# Designing an antibody Fv against ribosomal protein bL33c

The target is bL33c, a protein of the chloroplast ribosome's large subunit. Its site combines a lysine-bearing loop with neighbouring strands and aromatic side chains.

Target sequence: MAKGGNVRVTITLECTSCTQDSVNKKSPGISRYTTRKNRRNTPLRLELKKFCPYCYKHTIHGEIKK

Starting Fv, heavy and light chains: VH: QVQLVQSGAEVKKPGSSVKVSCKASGGTLYYGPVSWVRQAPGQGLEWMGWILLRKDRTNYAQKFQGRVIITADESSNTAYMELNSLKSEDTAVYYCAKTIIETDPETGQAYVIQNAIWGQGTMVTVSS VL: DIVLTQTPLSLPVSLGDQASISCRSSQSVLWDDGDNYLHWYLQKPGQSPKLLIYKASNRFSGVPDRFSGSGSGTDFTLKISRVEAEDLGVYFCSQLSHDQTITFGAGTKLELK

Here is the predicted structure of the unmutated complex.
Amino acid sequence: MAKGGNVRVTITLECTSCTQDSVNKKSPGISRYTTRKNRRNTPLRLELKKFCPYCYKHTIHGEIKK
Amino acid sequence: QVQLVQSGAEVKKPGSSVKVSCKASGGTLYYGPVSWVRQAPGQGLEWMGWILLRKDRTNYAQKFQGRVIITADESSNTAYMELNSLKSEDTAVYYCAKTIIETDPETGQAYVIQNAIWGQGTMVTVSS
Amino acid sequence: DIVLTQTPLSLPVSLGDQASISCRSSQSVLWDDGDNYLHWYLQKPGQSPKLLIYKASNRFSGVPDRFSGSGSGTDFTLKISRVEAEDLGVYFCSQLSHDQTITFGAGTKLELK
């Protein structure tokens, strides 16, 4: 959250392939990872390539709001 | 670590409906599917359907299509199964089961584990 | 629907015996990711089912190493190397189809002679 106060925040990264693809995965479900980031050094939404066990490959996981 | 607690036993008349709840603690229902499975007395397990709340998507076994409605509520972390037009052969214990992800501590690899955690079951008796 | 056929339906044992339970699938459950989407559960008397083995051969957390799963494609086996009293109950295999539907085998009752 707030700028100027808390520099490191906890964020959730969701598999973008899971959220965009409605029908063609082997297992139903959406991969997510929880991590911390430095808001000052990384002010834009974070995207990382991480393993998605539902897609069974490395996919882009993007930071979500809320 | 997720735990599933279901609503209490119910006695219903033929032609009525039942709605069973499945509340999760220790983890969210939002990202992984929750299945409903029933077991008639002395019988095997019969999958009814699942819900994936994050995508508001359900999938029903053909046998129950048109009679079952599976829903979930993120704020209460609870899934529901409603079965309509009850008949005596619907007498069964109804279970919820949740698919989870676990990480291998040695390799760090994440695994999808289908229907790994089960609720305690809800007995639904349909009789006149 | 994929049909899972378990044999035997009843398996009488003495404590300490090795037990072997078969599950045969009407269609392959091997997916192009190299995994078999076939899982094993134990339901003890009066309890809900508990997962033992996922994806044919992987023991779930807390499951003793006397349980092992094997097989690929259509033929799968669950073995118990030395049956203990706590292992008695009904064993079910389960699979995930390509249309993301789930079926169960009819069960194998492991019981004392």
């Amino acid at each position: 959250m707030a700028k100027g106060g808390n520099v490191r925040v906890t964020i959730t990264l969701e598999c973008t392939s899971c959220t965009q693809d409605s029908v063609n995965k082997k297992s139903p479900g959406i991969s997510r990872y929880t991590t911390r980031k430095n808001r000052r050094n990384t002010p834009l939404r974070l995207e990382l390539k991480k393993f998605c066990p539902y897609c069974y490959k490395h996919t882009i996981h993007g930071e979500i709001k809320k | 670590q997720v735990q599933l607690v279901q609503s209490g036993a119910e006695v219903k008349k033929p032609g009525s409906s039942v709605k069973v709840s499945c509340k999760a603690s220790g983890g969210t229902l939002y990202y992984g599917p929750v299945s409903w499975v029933r077991q008639a007395p002395g019988q095997g397990l019969e999958w009814m359907g699942w819900i994936l709340l994050r995508k508001d998507r359900t999938n029903y076994a053909q046998k129950f299509q048109g009679r079952v409605i599976i829903t979930a509520d993120e704020s209460s972390n609870t899934a529901y199964m409603e079965l309509n037009s009850l008949k005596s052969e619907d007498t069964a214990v109804y279970y919820c089961a949740k698919t989870i992800i676990e990480t291998d501590p040695e390799t760090g690899q994440a695994y999808v584990i289908q229907n790994a955690i089960w609720g305690q079951g809800t007995m639904v008796t349909v009789s006149s | 629907d994929i049909v899972l056929t378990q044999t035997p339906l009843s398996l009488p044992v003495s404590l300490g015996d090795q037990a072997s339970i078969s599950c045969r699938s009407s269609q392959s459950v091997l997916w192009d990711d190299g995994d078999n989407y076939l899982h094993w559960y134990l339901q003890k008397p009066g309890q809900s089912p508990k997962l033992l083995i996922y994806k044919a051969s992987n023991r779930f957390s807390g499951v003793p190493d006397r349980f092992s799963g094997s097989g690929s494609g259509t033929d799968f086996t669950l073995k118990i190397s030395r049956v203990e009293a706590e292992d008695l109950g009904v064993y079910f295999c389960s699979q995930l189809s390509h249309d993301q539907t789930i079926t169960f085998g009819a069960g194998t009752k492991l019981e004392l002679k």

However plausible, the structures and binding effects below are computed predictions, not measurements. Numbering runs sequentially along each chain. Each round applies its swaps to the running best, initially the starting design.

## Around the target's K26–I30 loop

Round 1. Might heavy P33G + light Y37K be expected to bind more poorly? Heavy P33 rests on target P28, and light Y37 on target K26.

Result: Yes, much poorer binding is expected, and no reliable pose emerges. Glycine may loosen the heavy loop, while the new lysine may repel target K26.

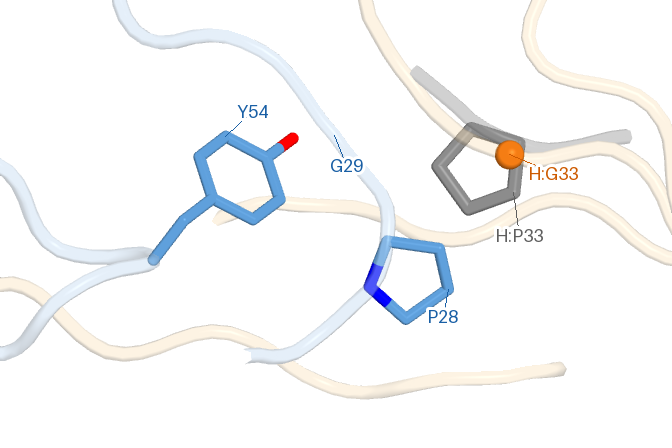
Heavy P33G near target P28, G29 and Y54, with the old side chain gray, the new orange and target residues blue. Throughout, dashed lines are the polar contacts of just the one model drawn; some don't hold up in repeat predictions, and the text doesn't count them.

Round 2. Consider heavy R54G + light D32M. The arginine pairs with target E14 and touches target I30; the aspartate pairs with target K26. Does this raise, lower or preserve binding?

Result: Lowers it, by prediction. The pose is uncertain, but neither replacement can form a salt bridge, a plausible cost.

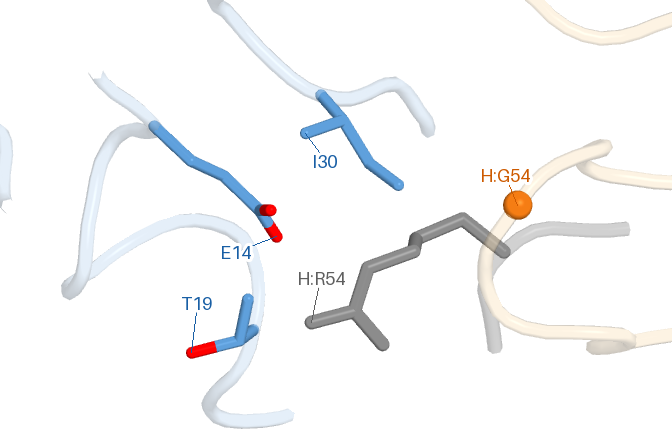
Heavy R54G near target E14, T19 and I30.

Round 3. Would heavy G32Y + light W31Y improve on the running best? Heavy G32 grazes target Y54, and light W31 lies against target K26.

Result: No, a large predicted setback, without a dependable pose. A ring may not fit where glycine sat, though either swap could be responsible.

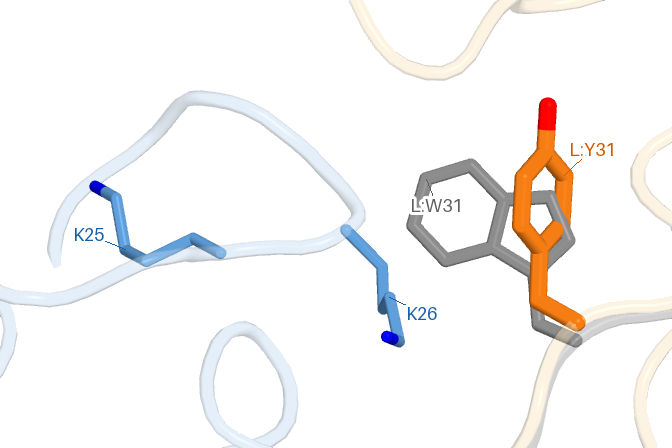
Light W31Y near target K25 and K26.

## Heavy CDR-H1, CDR-H2 and their neighbours

Round 4. Assume heavy Y31H + light D33G. Heavy Y31 hydrogen-bonds to target E14, touches target E14, I30 and R32, and bonds backbone to backbone with that I30. Light D33 touches target K26 and Y56. Is binding predicted to drop?

Result: Yes, predicted to drop. Contacts are unresolved, but both smaller residues probably cover less of the target.

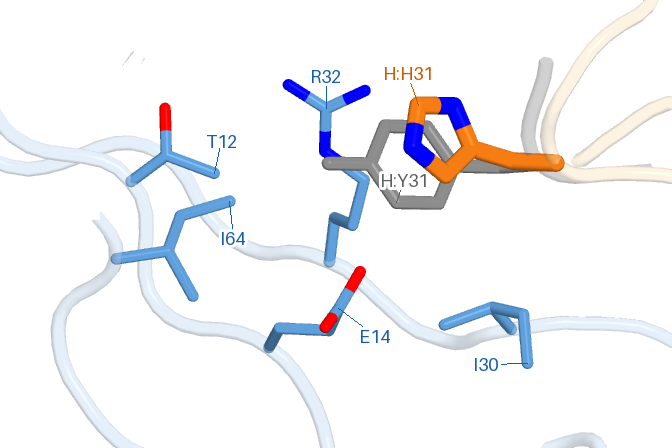
Heavy Y31H near target E14, I30 and R32.

Round 5. What's the likely effect of heavy Y31F + light Y37F? These tyrosines meet target E14 and K26, respectively, and each loses only its hydroxyl.

Result: Likely a loss in binding. Both rings keep their contacts, and heavy F31 also reaches target I64, but its hydrogen bond to target E14 is gone. That may matter, although salt bridges also rearrange elsewhere.

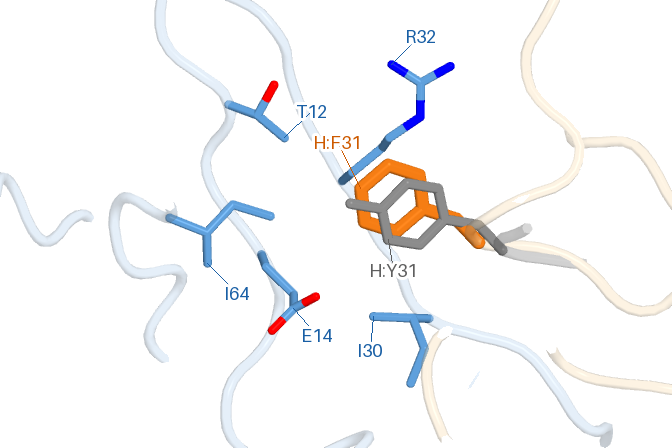
Heavy Y31F near target E14, I30, R32 and I64.

Round 6. Might heavy Y31E + heavy Q109V be expected to bind more poorly? Heavy Y31 covers target E14, I30 and R32; heavy Q109 touches target F51.

Result: Yes, far poorer binding is expected, with no trustworthy pose. Glutamate plausibly hurts by replacing a ring with negative charge beside target E14.

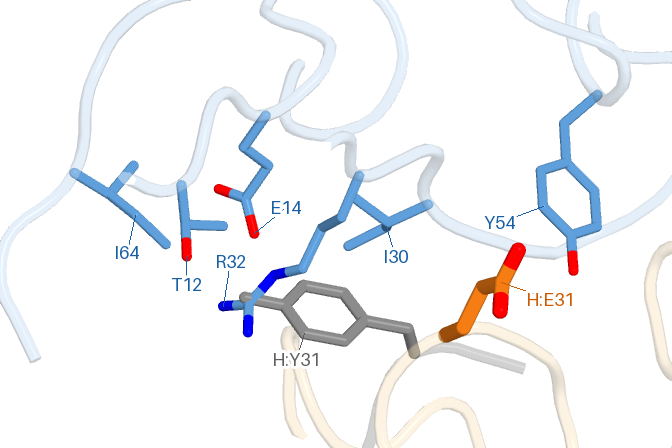
Heavy Y31E near target E14, I30 and R32.

Round 7. Consider heavy L52F + heavy I101L. The leucine sits against target G29, the isoleucine against target P53 and Y54. Which way does binding move?

Result: Down, by prediction. The pose is unsettled; since both swaps stay hydrophobic, shape may be the problem.

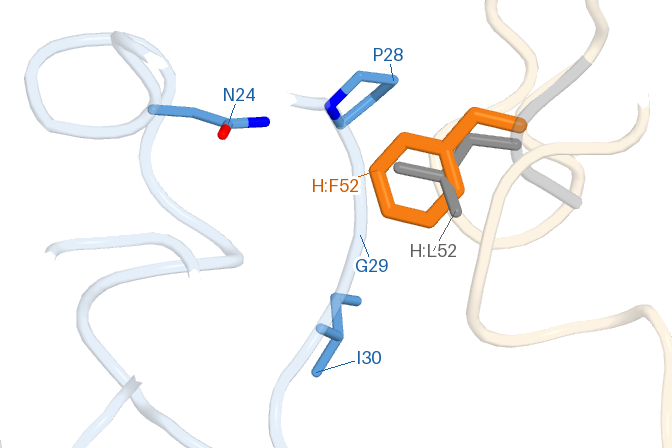
Heavy L52F near target P28, G29 and I30.

Round 8. Would heavy Y31F + light D33N improve on the running best? Heavy Y31 donates its hydroxyl bond to target E14; light D33 lies by target K26 and Y56.

Result: No, a predicted setback, with uncertain placement. Every heavy Y31 replacement has accompanied a loss, suggesting ring and hydroxyl both help, though none was tested alone.

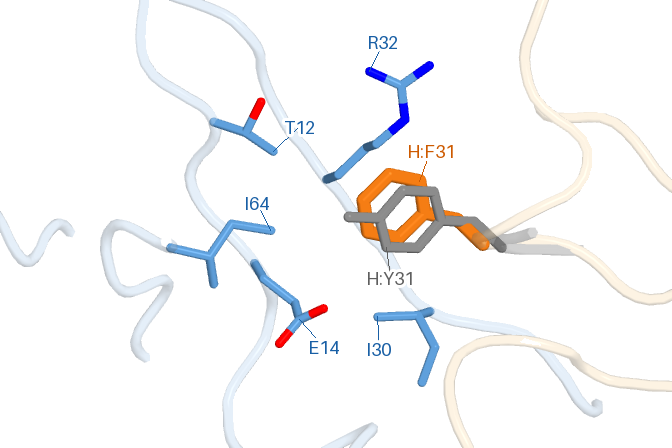
Heavy Y31F beside target T12, E14, I30 and R32.

Round 9. Assume heavy L52A + light Y37E, at residues touching target G29 and K26, respectively. Is binding predicted to drop?

Result: Yes, predicted to drop sharply, and no convincing pose appears. Alanine may leave a gap, and an opposite charge may not replace a ring against lysine's hydrocarbon stem.

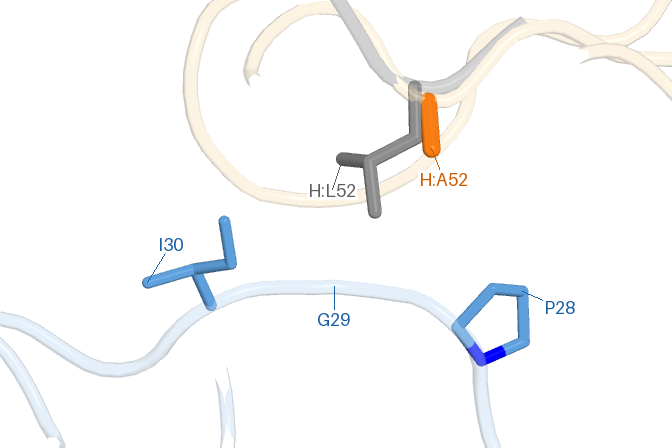
Heavy L52A near target P28, G29 and I30, with the variant laid onto the earlier pose.

## Light CDR-L3 and the surroundings of target P28

Round 10. What's the likely effect of light W31H + light Q100L? The tryptophan touches target K26; the glutamine touches target P28 and hydrogen-bonds to the target K25 backbone.

Result: Likely no real change, so the running best stays. The pose differs, with light H31 against target H58 and light L100 against target K57, so this says little about the original contacts.

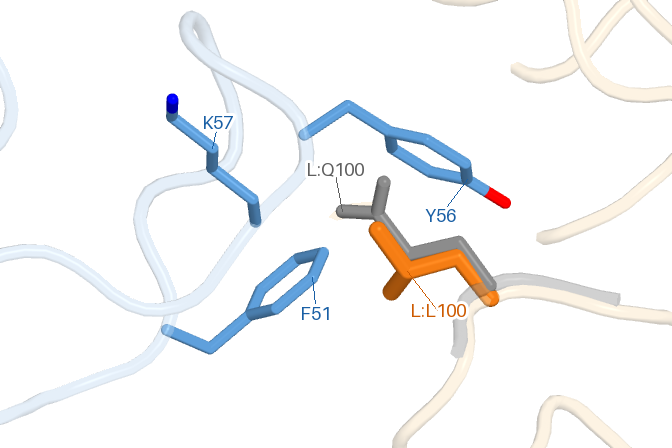
Light Q100L near target F51, Y56 and K57, with the old binder laid onto the new pose.

Round 11. Might heavy P33N + heavy Q109L be expected to bind more poorly? The original residues touch target P28 and F51, respectively.

Result: Yes, much poorer binding is expected, and placement is unreliable. Proline's rigidity may matter, as round 1 hinted, but heavy Q109 replacements have also accompanied large losses.

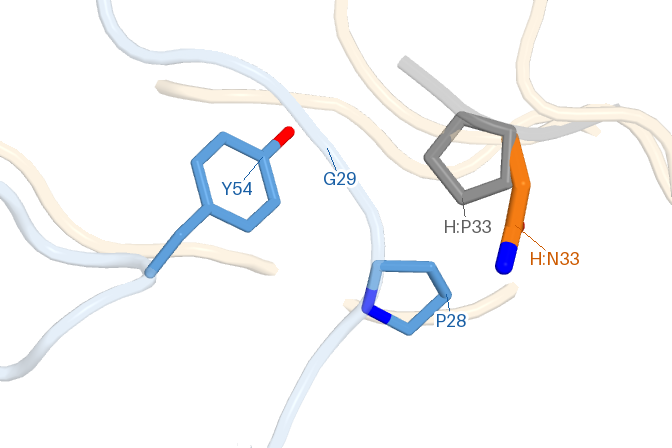
Heavy P33N near target P28, G29 and Y54, with the variant laid onto the earlier pose.

Round 12. Consider heavy W50F + light W31Y. These tryptophans lie against target P28 and K26, respectively. Does this raise, lower or preserve binding?

Result: Preserves it, by prediction, and neither swap is kept. Heavy F50 still covers target P28, so a smaller ring seems sufficient. Light Y31 makes no stable contact; its apparent tolerance casts suspicion on heavy G32Y in round 3.

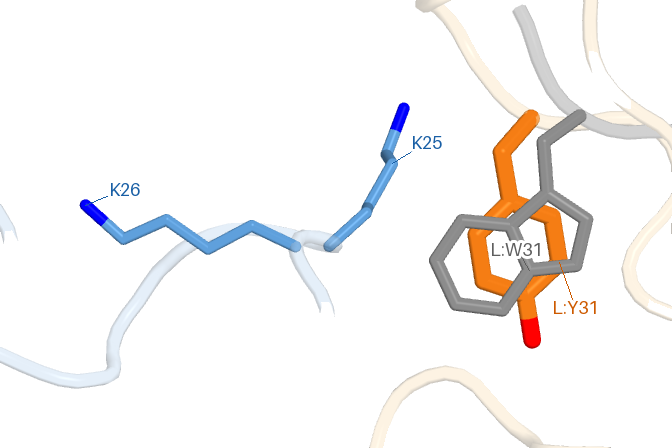
Light W31Y beside target K25 and K26.

## Heavy CDR-H3 and the charged rim

Round 13. Would heavy A110M + light D35Y improve on the running best? Heavy A110 touches target P53, while light D35 only brushes target Y56.

Result: Yes, a predicted improvement, and both swaps carry forward. Heavy M110 reaches target F51 and P53. Light Y35 rests against and hydrogen-bonds to target Y56, although light Y37 leaves target K26. Fuller coverage of this aromatic patch probably helps.

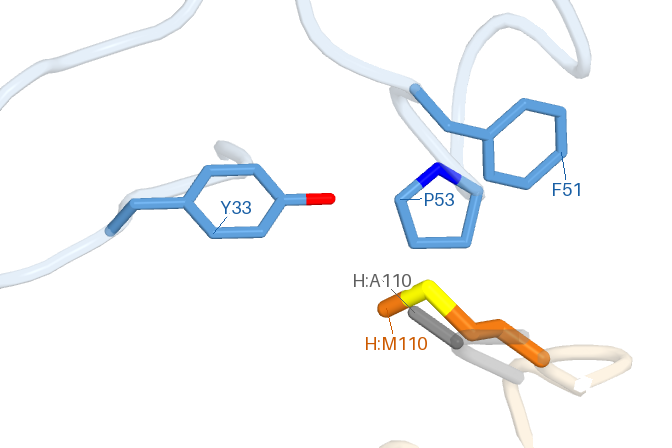
Heavy A110M near target Y33, F51 and P53.

Round 14. Assume heavy R54K + light D32Y. The arginine pairs with target E14 and touches target I30; the aspartate now pairs with target K25. Is binding predicted to drop?

Result: Yes, predicted to drop steeply. In a different pose, heavy K54 pairs with target D21 and light Y32 merely skims target K49. As in round 2, losing the original salt bridges may be the cause.

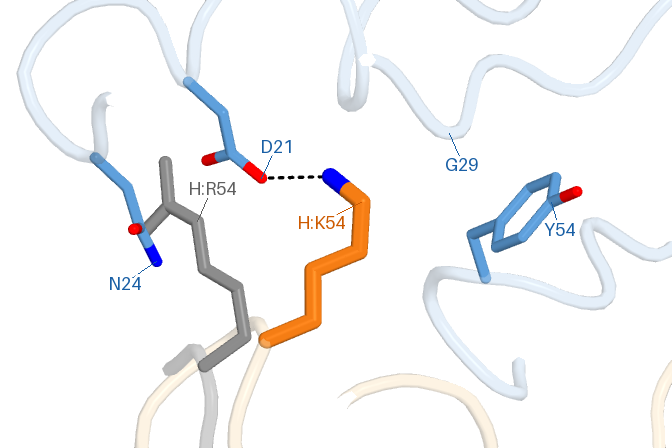
Heavy R54K near target D21, N24, G29 and Y54, with the old binder laid onto the new pose.

Round 15. What's the likely effect of heavy G32M + heavy K55R? The glycine grazes target Y54. The lysine bonds to the target C18 backbone, touches target T19 and I30, and pairs with target D21.

Result: Likely a loss. Heavy M32 adds no real contact, and heavy R55 keeps similar ones, its backbone partner becoming target T19. The contacts don't explain the drop.

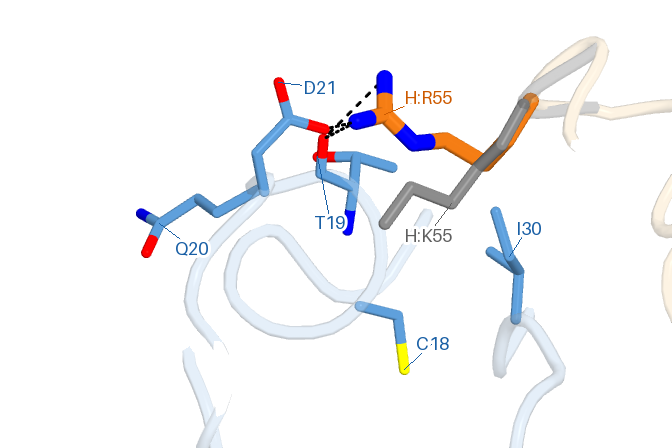
Heavy K55R near target C18, T19, D21 and I30.

Round 16. Might heavy M110A + heavy Q114E be expected to bind more poorly? The methionine covers target F51 and P53; the glutamine hardly reaches target S27.

Result: No; it is predicted to bind better and becomes the running best. The restored alanine makes only faint contact, while heavy E114 hydrogen-bonds to target S27. Heavy R57 gains a salt bridge to target D21, heavy V112 a backbone hydrogen bond to target Y56, and light Y37 returns to target K26. This polar network may explain the gain, and the methionine appears dispensable.

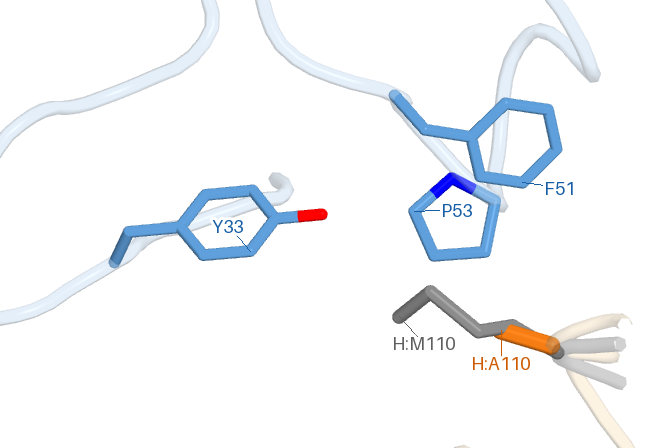
Heavy M110A near target Y33, F51 and P53.

Round 17. Consider heavy R57Q + light L96H. The arginine pairs with target D21; the leucine touches target K26 and S27, with a backbone hydrogen bond to the former. Which way does binding move?

Result: Far down, by prediction. Neither replacement holds a contact, and heavy K55 and V112 lose hydrogen bonds. Contacts gained elsewhere apparently cannot offset the lost charge pair and packing.

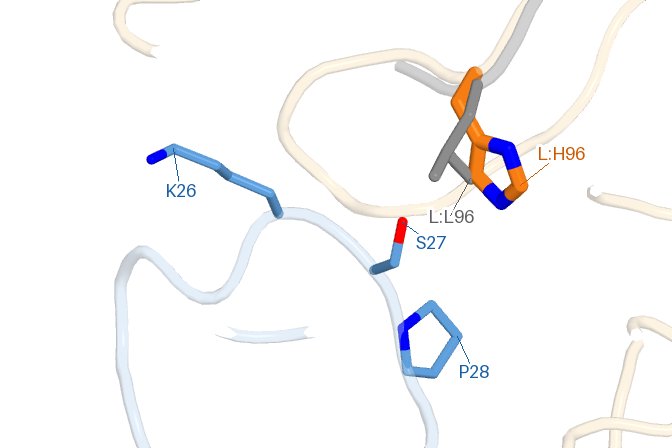
Light L96H near target K26, S27 and P28.

Round 18. Would heavy Y111W + light Q100W improve on the running best? Heavy Y111 lies against target Y56; light Q100 touches target P28 and bonds to the target K26 backbone.

Result: No, a predicted setback. Light W100 spreads across target K25 to P28, but heavy W111 loses contact, and heavy K55, V112 and E114 lose hydrogen bonds. The extra bulk may displace neighbouring loops.

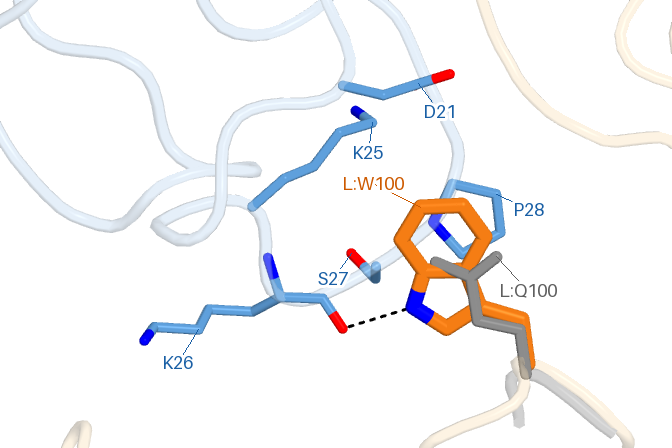
Light Q100W near target K25, K26, S27 and P28.

## What this target wants

The overall best comes from round 16 and differs from the start by light D35Y + heavy Q114E. It is predicted to bind far better, with a moderately confident interface.

Final design: VH: QVQLVQSGAEVKKPGSSVKVSCKASGGTLYYGPVSWVRQAPGQGLEWMGWILLRKDRTNYAQKFQGRVIITADESSNTAYMELNSLKSEDTAVYYCAKTIIETDPETGQAYVIENAIWGQGTMVTVSS VL: DIVLTQTPLSLPVSLGDQASISCRSSQSVLWDDGYNYLHWYLQKPGQSPKLLIYKASNRFSGVPDRFSGSGSGTDFTLKISRVEAEDLGVYFCSQLSHDQTITFGAGTKLELK

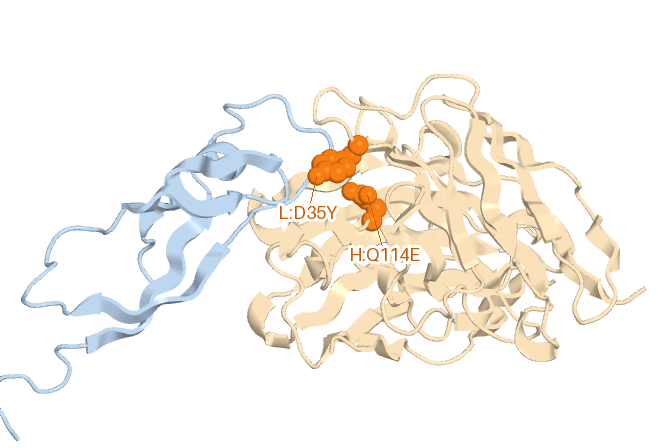
The final complex, with the target pale blue, the binder pale orange and side chains that differ from the start as orange spheres.

Because swaps came in pairs, individual preferences remain inferences. The predictions favor tyrosine at heavy 31 and arginine at heavy 54 for target E14, with positive heavy K55 and R57 facing target D21. Along target K26–G29, they favor heavy P33 and L52, an aromatic at heavy 50, and light Y37 and L96, with heavy E114 accepting a hydrogen bond from target S27.

At target Y56, they favor tyrosines at light 35 and heavy 111, alongside a hydrogen bond from light K55. Heavy I101, Q109 and V112 cover the neighbouring target F51, P53 and Y54.

The predictions argue against enlarging heavy G32, removing the salt bridges to target E14 and D21, putting charge at heavy 31 or light 37, and adding bulk at the expense of nearby hydrogen bonds.